# Designing a minibinder against Streptomyces arsenate reductase

The target is arsenate reductase from Streptomyces: MEDGFSRTVGGMEIWINPACSKCRSAIELLDAEGADYTVRRYLEDVPSEDEIRDVLERLGLEPWDITRTQEAVAKELGVKEWPRDESSRDRWVKALAEHPKLIQRPIITADDGTAVVGRTDEAVRDAASRVES

The starting minibinder is: NFMSKELREKYEKLKRILRRRMKKASKKELDELFGLIEEFLYYRDVAKDDEKASETFDRIQDYQDKFPSEVGNMYRLFDEVMD

The predicted pose of the binder on its target:
């Protein structure tokens, strides 16, 4: 058994909400292709702000690009009114860490250290194809 | 009719935008999308059922994947037009 921390070791990591059909579809596809991956149930094992920043960097995205703005908590916080600029980035990241339901899913960190939002079969297959060269 | 006048006006604007953009969608596909949007608004605003609203919006977002060049970002479209 490894040291008890979730991490990408020799493969992909996937942030999963089991209730999400796109998460289940991504897992089914990865299983069918024989991919090696670890699962993070991010609503239970909530990512820190630093983990979110790391994932955003690997995605090449901003926090507002992965925020589910139609969730009830997004409306309660008023996130639609927030600026989407560098000075506001930390505010958005904090909201994602405090309210992980806001995080778009699944997020797949590929073997080469990049990441994708795995909501299409094409994106999932693309992530699985990204191995260190 | 559960929509206030203001909500109805925003919804009708959203429908006009989607009809104009989604030229590759059939009338049936557009009608299905519009039904999902009405269902989402009902769960969000009347039933106050956060889980069903969230699930319904995932289904709306699937149209972004079906018509990627036409729809664009569904969250941003909703944020700009409905909110």

All structures and binding effects here are computed; none is measured.

## Around the target's Arg68 to Lys75

The binder's Ser54, on helix 3, hydrogen-bonds to the target's Arg68 and Glu71. Would S54N cost the starting design some binding? Yes, the predicted loss is large, and the variant has no reliably modelled position on the target. Asparagine may be too big for the space serine fills. The starting design remains the current lead, which each variant must beat to be carried forward.

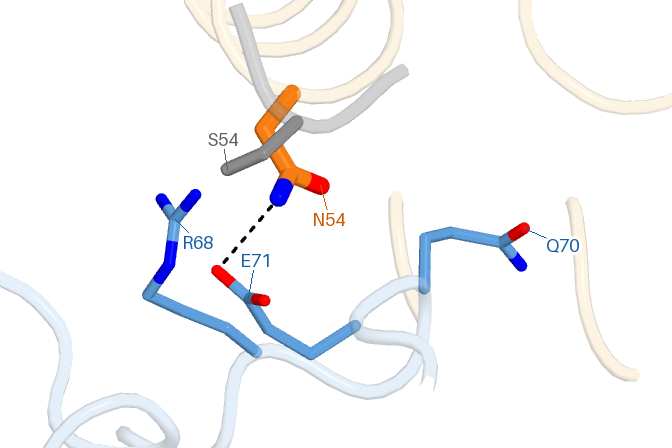
S54N beside the target's Arg68, Gln70 and Glu71, with the old side chain gray, the new one orange and target residues blue. Each close-up shows one of several predicted models, with close polar atoms joined by dashes; the text follows the consensus of the predictions, so the two can differ.

The binder's Arg44, on helix 2, sits near the target's similarly positive Lys75. Which way does R44Y shift affinity? Predicted affinity drops. Tyrosine rests against Lys75, but the binder's Asp83 loses its salt bridge to that lysine and its hydrogen bond to the target's Gln70. Those losses may outweigh any relief from repulsion.

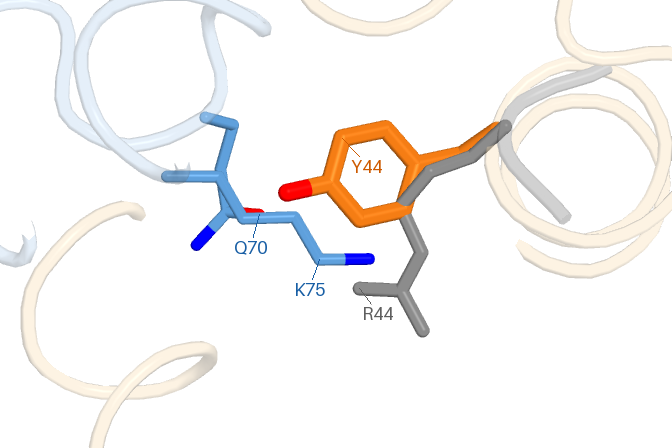
R44Y with the target's Gln70 and Lys75.

On binder helix 4, Asp79 hydrogen-bonds to the target's Thr69 and Gln70, touches Lys80 and forms a salt bridge with Arg84. Would D79H make the complex more or less stable? Far less stable, the prediction says, with no convincing docked arrangement. A bulkier, mostly neutral ring probably cannot replace a carboxylate that both accepts hydrogen bonds and balances positive charge.

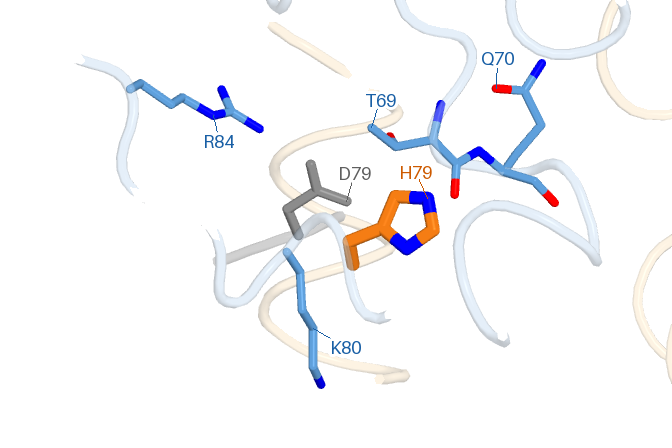
D79H among the target's Thr69, Gln70, Lys80 and Arg84.

The binder's Ala53, on helix 3, makes no consistent contact with the target. Does the A53Q variant bind less tightly than the current lead? No, it is predicted to bind more tightly, and it becomes the current lead. Glutamine reaches the backbone of the target's Gln70 and makes a hydrogen bond that a methyl group cannot. That apparently outweighs the loss of the salt bridge from binder Asp83 to target Lys75.

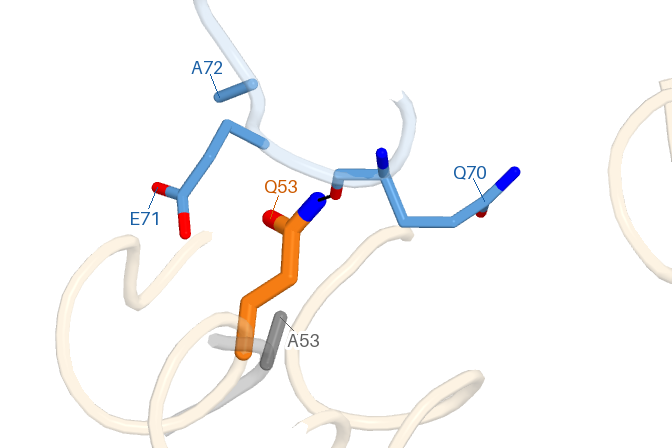
A53Q next to the target's Gln70, Glu71 and Ala72.

In this lead, binder Ser54 bonds to the target's Arg68 through both backbone and side chain, and also to Glu71. Does S54H impair binding? Yes, predicted binding suffers badly, and no dependable complex emerges. As with asparagine, a larger side chain seems not to fit where the small hydroxyl does.

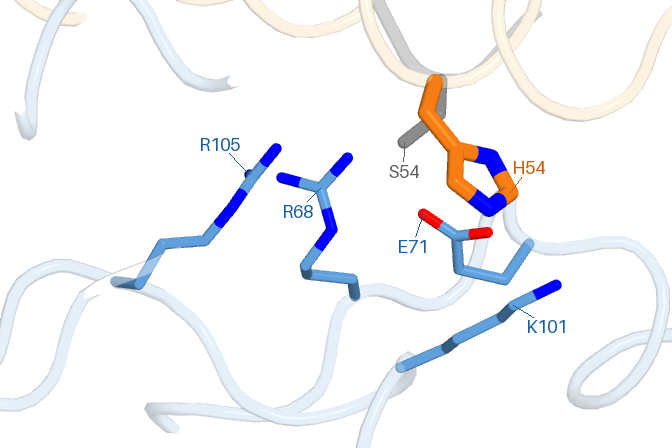
S54H with the target's Arg68, Glu71, Lys101 and Arg105.

## The binder residues facing Thr69 to Glu71

The binder's Phe78, on helix 4, lies against the target's Gln70. Does F78W help, hurt or do neither? It hurts predicted binding. Tryptophan still meets Gln70, but hydrogen bonds from binder Tyr75 to target Arg68 and from binder Asp79 to target Thr69 disappear. The larger ring may nudge its helix out of position.

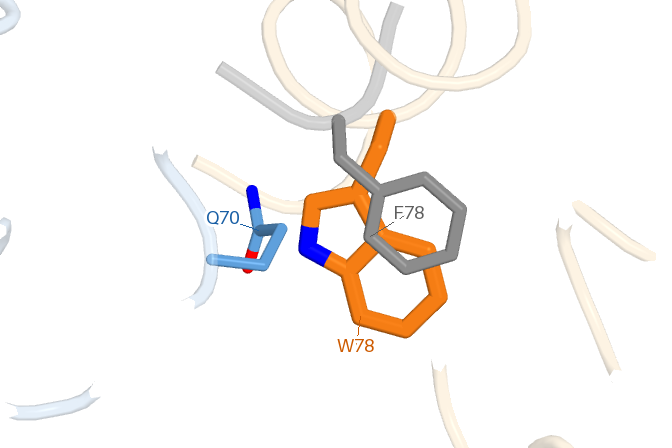
F78W beside the target's Gln70.

The binder's Gln53 hydrogen-bonds to the backbone of target Gln70. Would Q53Y give up some binding? Yes, a great deal in the prediction, which no longer places the binder with any certainty. A rigid ring probably cannot follow glutamine's path to the backbone. Since alanine was tolerated, crowding is a likelier cause than the missing bond alone.

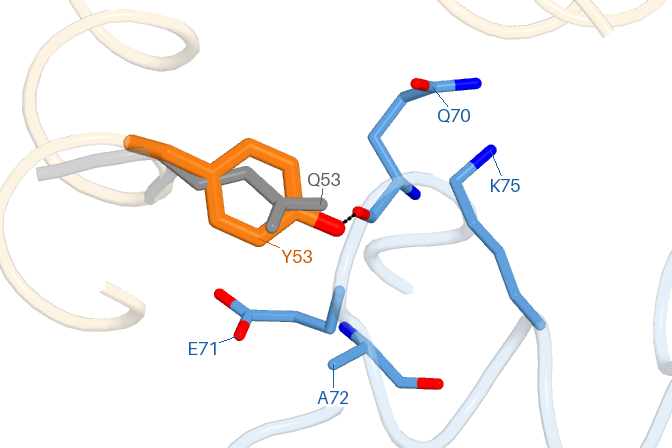
Q53Y near the target's Gln70, Glu71, Ala72 and Lys75.

Where does affinity go if Q53D replaces that same backbone-binding glutamine? It is expected to fall steeply. Aspartate makes no bond to the backbone and puts a negative charge near the target's Glu71, while binder Asp83 loses its hydrogen bond to target Gln70. Repulsion would explain why this is worse than a neutral alanine.

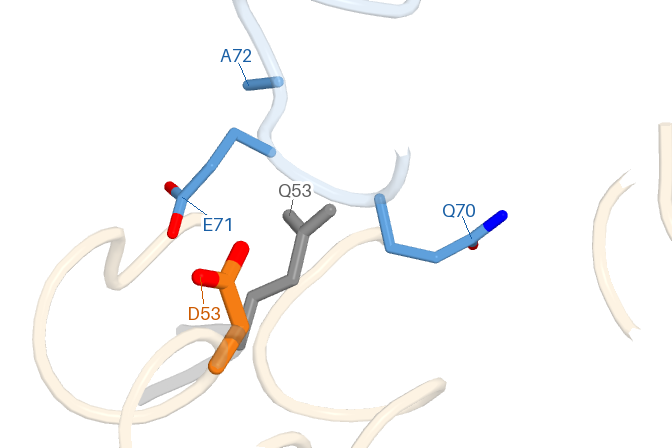
Q53D with the target's Gln70, Glu71 and Ala72.

The binder's Tyr75, on helix 4, hydrogen-bonds to the target's Arg68 and lies across Arg68, Thr69 and Gln70. Is the complex more or less stable with Y75D? It is predicted to be more stable, so the current lead now carries A53Q + Y75D. Aspartate hydrogen-bonds to the backbone of Thr69, and binder Gln61 gains bonds to the target's Arg68 and Arg119. Removing the ring may let the neighboring helix settle closer, and a negative charge plausibly suits this arginine-rich surface.

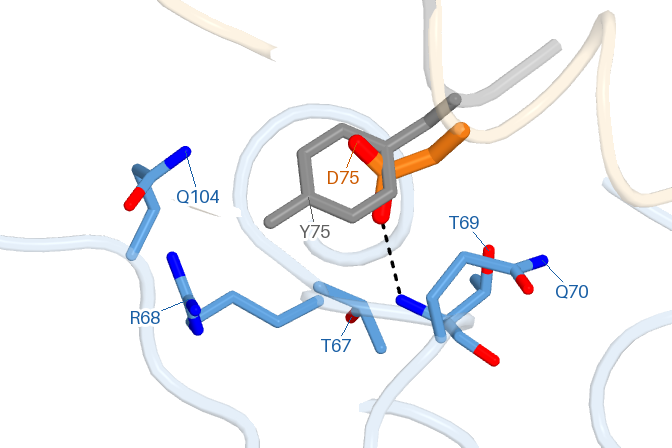
Y75D beside the target's Thr67, Arg68, Thr69, Gln70 and Gln104.

Binder Ser54 still bonds to the target's Arg68 and Glu71. Does the S54D variant hold on less tightly than the current lead? Yes, far less tightly in the model. Aspartate finds a salt bridge with the target's Lys101 and a hydrogen bond to the backbone of Ala72, but it presses against negative Glu71 and no longer bonds to Arg68. Binder Phe40, Asp65 and Arg76 lose their contacts with target Gln70, Thr120 and Arg84, respectively. Again a larger residue seems to displace the binder, here with repulsion added.

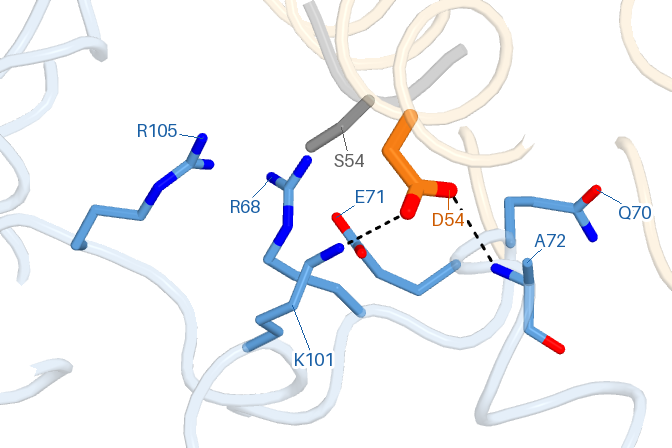
S54D among the target's Arg68, Gln70, Glu71, Ala72, Lys101 and Arg105.

The binder's Phe40, on helix 2, also leans on target Gln70. Does F40L interfere with binding? Yes, predicted binding weakens. Leucine keeps no regular contact with the target, suggesting that the position needs the reach and flat face of the ring as well as hydrophobicity.

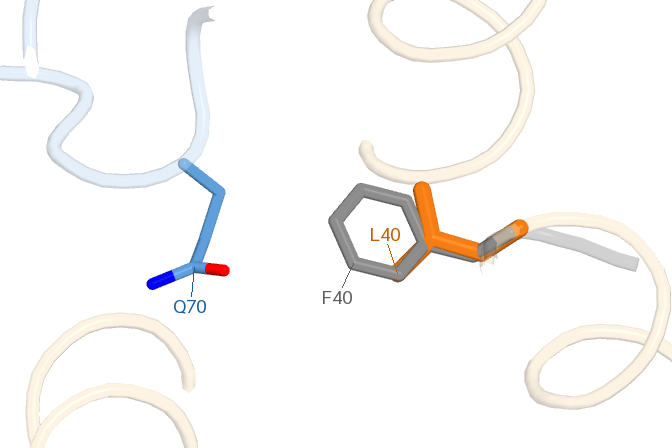
F40L with the target's Gln70.

## The rim and beyond

The binder's Asp50, on helix 3, only grazes the target's Ala72. Is D50P helpful, harmful or neutral? Neutral, by prediction, and the current lead stands. Proline sits more fully against Ala72 with no clear benefit. Proline is often tolerated near the start of a helix, which may explain why it does no harm.

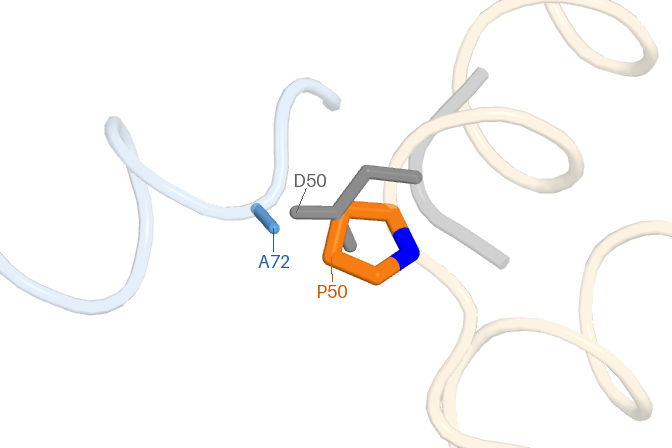
D50P beside the target's Ala72.

The binder's Glu55, also on helix 3, has no lasting target contact. Would E55A sacrifice any binding? No, predicted binding is about the same, and the lead keeps its glutamate. Alanine does not engage the target either, so this side chain probably contributes little.

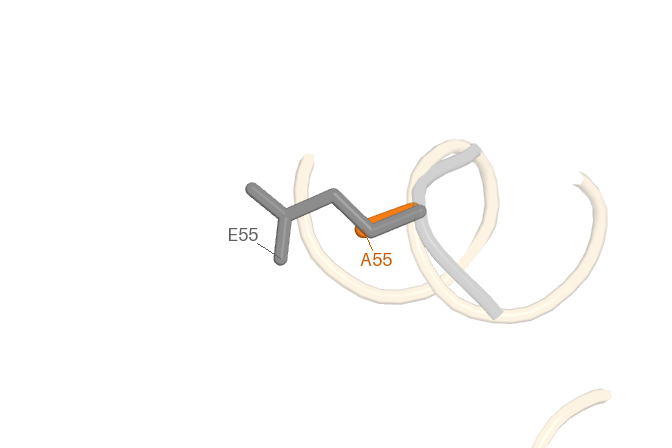
E55A, with no target residue near enough to draw.

The binder's Arg16 lies on helix 1, clear of the target. Does R16K move affinity up or down? Neither, as far as the prediction shows, and it is not carried forward. Lysine preserves the charge and also stays out of contact, leaving little reason for a change.

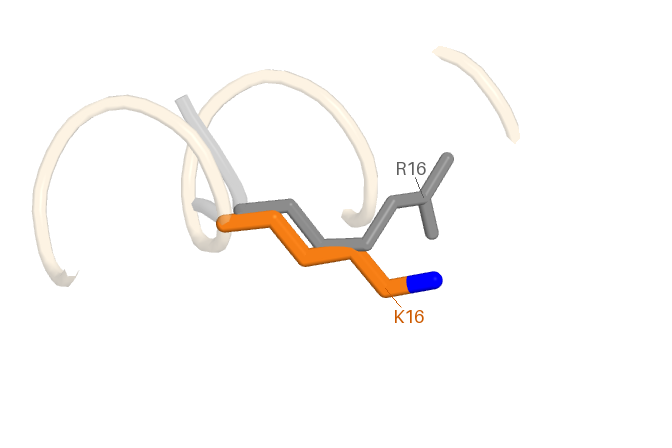
R16K, with no target residue within drawing range.

## Gln70 and the target's arginine patch

Binder Phe78 rests on target Gln70. What would F78S do to the stability of the complex? The modelled complex is much less stable. Serine loses touch with the target, binder Phe40 leaves Gln70, and binder Gln61 loses its bonds to the target's Arg68 and Gln104. New links from binder Asp79 to target Lys80 and from the backbone of binder Asp83 to target Lys75 do not compensate. The ring probably helps set how the whole binder sits.

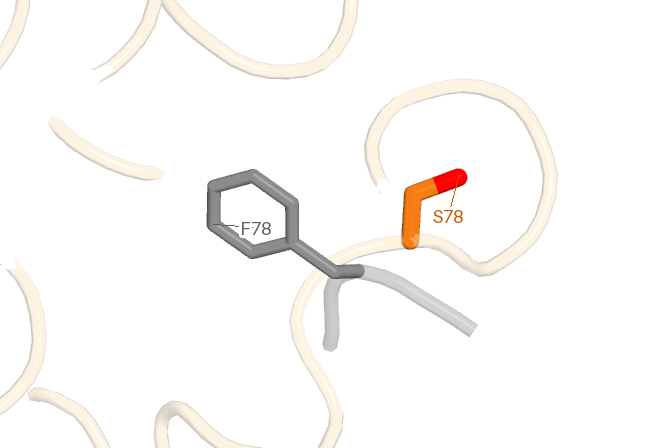
F78S, with the old binder laid onto the new pose and no target residue close enough to draw.

On helix 3, the binder's Phe57 is another ring against target Gln70. Is the F57N variant a weaker binder than the current lead? Yes, it is predicted to be weaker. Asparagine only brushes the target's Arg68 and Gln70, and binder Ser54 loses a hydrogen bond to Arg68. Binder Asp75 comes into contact with Gln70, but apparently cannot replace the aromatic surface.

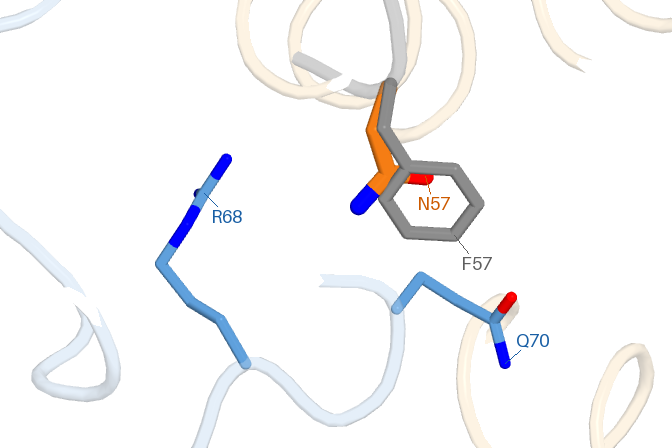
F57N with the target's Arg68 and Gln70.

The binder's Gln61, on helix 3, hydrogen-bonds to the target's Arg68, Gln104 and Arg119. Does Q61R damage binding? No, predicted binding is roughly intact, though the lead keeps glutamine. Arginine lies against Arg68, close to its positive charge and that of target Arg105. Binder Asp58 loses its salt bridge to Arg119, and the Ser54 backbone lets go of Arg68. Meanwhile binder Asp62 pairs with Arg119, Asp75 bonds to the backbone of target Gln70, and Asp50 meets target Ala72. The gains and losses may simply cancel.

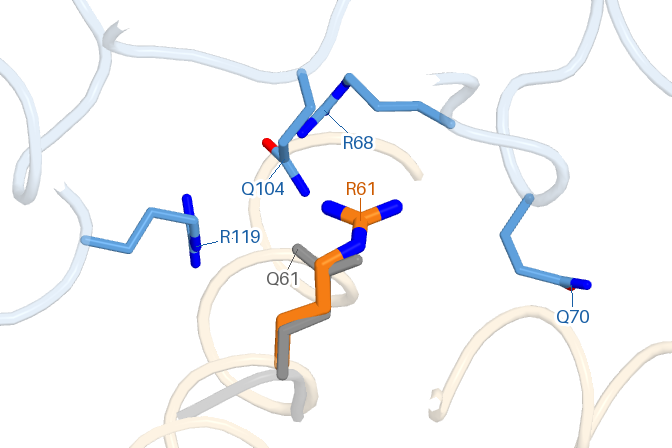
Q61R among the target's Arg68, Gln70, Gln104 and Arg119.

Binder Phe78 makes its contact with target Gln70 through a nonpolar ring. Does F78H help, hurt or change nothing? The prediction is that it hurts. Histidine still touches Gln70, so the contacts alone do not explain the drop. Together with tryptophan and serine, it suggests that phenylalanine's size and nonpolar character both matter.

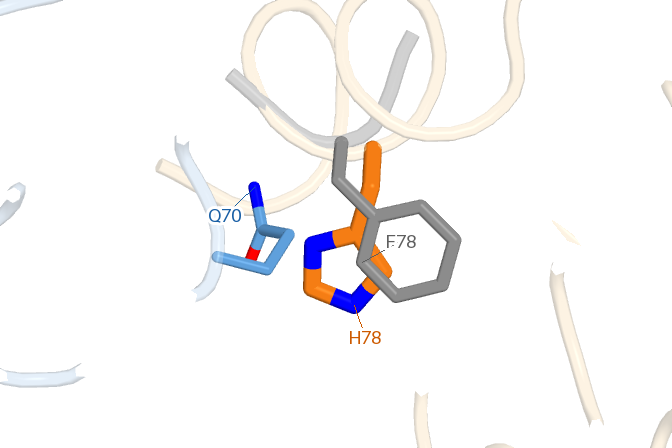
F78H beside the target's Gln70.

The binder's Asp58, on helix 3, forms salt bridges with the target's Arg68, Arg105 and Arg119. Would D58E cost any binding? Yes, predicted binding declines. Glutamate keeps those bridges, but binder Ser54 loses its bonds to Arg68 and binder Gln61 its bond to Arg119. Binder Asp50 shifts onto target Ala72 and near the similarly charged Glu76, while binder Asp75 gains a bond to the backbone of target Gln70. The extra methylene probably pushes the helix away from its best fit.

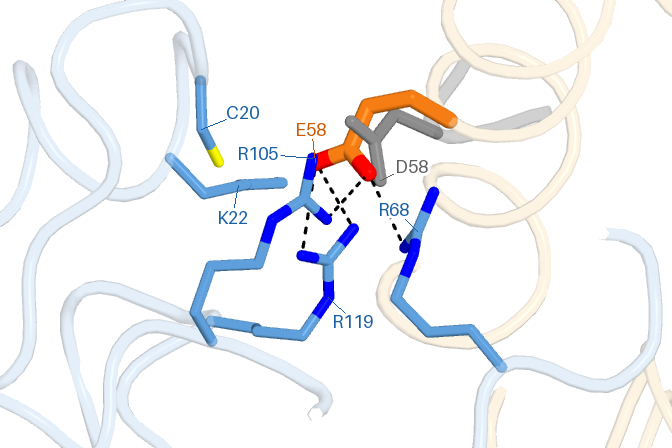
D58E with the target's Cys20, Lys22, Arg68, Arg105 and Arg119.

## What this target wants

The best design carries A53Q + Y75D. Its interface is modelled with confidence, and it is predicted to bind far better than the starting design.

Its sequence is: NFMSKELREKYEKLKRILRRRMKKASKKELDELFGLIEEFLYYRDVAKDDEKQSETFDRIQDYQDKFPSEVGNMDRLFDEVMD

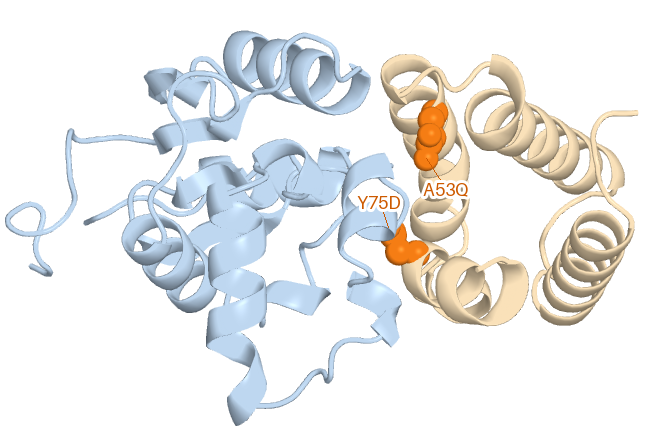
The final complex, with the target pale blue, the binder pale orange and the side chains that differ from the start as orange spheres.

The predictions favor surrounding the target's Gln70 with phenylalanines at binder positions 40, 57 and 78. They also favor hydrogen bonds to the nearby target backbone, from a neutral, flexible Gln53 and a short, acidic Asp75. Binder position 54 does best as a small serine between the target's Arg68 and Glu71.

Against the target's positive side chains, the predictions favor aspartates: binder Asp58 for Arg68, Arg105 and Arg119, and binder Asp79 for Arg84 and the adjacent Thr69 and Gln70. Binder positions 16, 50, 55 and 61 each tolerate the substitution tried.

The changes to avoid, on these predictions, are added bulk at binder position 54, a large ring at 53, negative charge near the target's Glu71, and trading away the phenylalanines. Tidier charges are no guarantee either: removing the like-charge pair at binder Arg44 and lengthening Asp58 both come with lost bonds elsewhere and weaker predicted binding.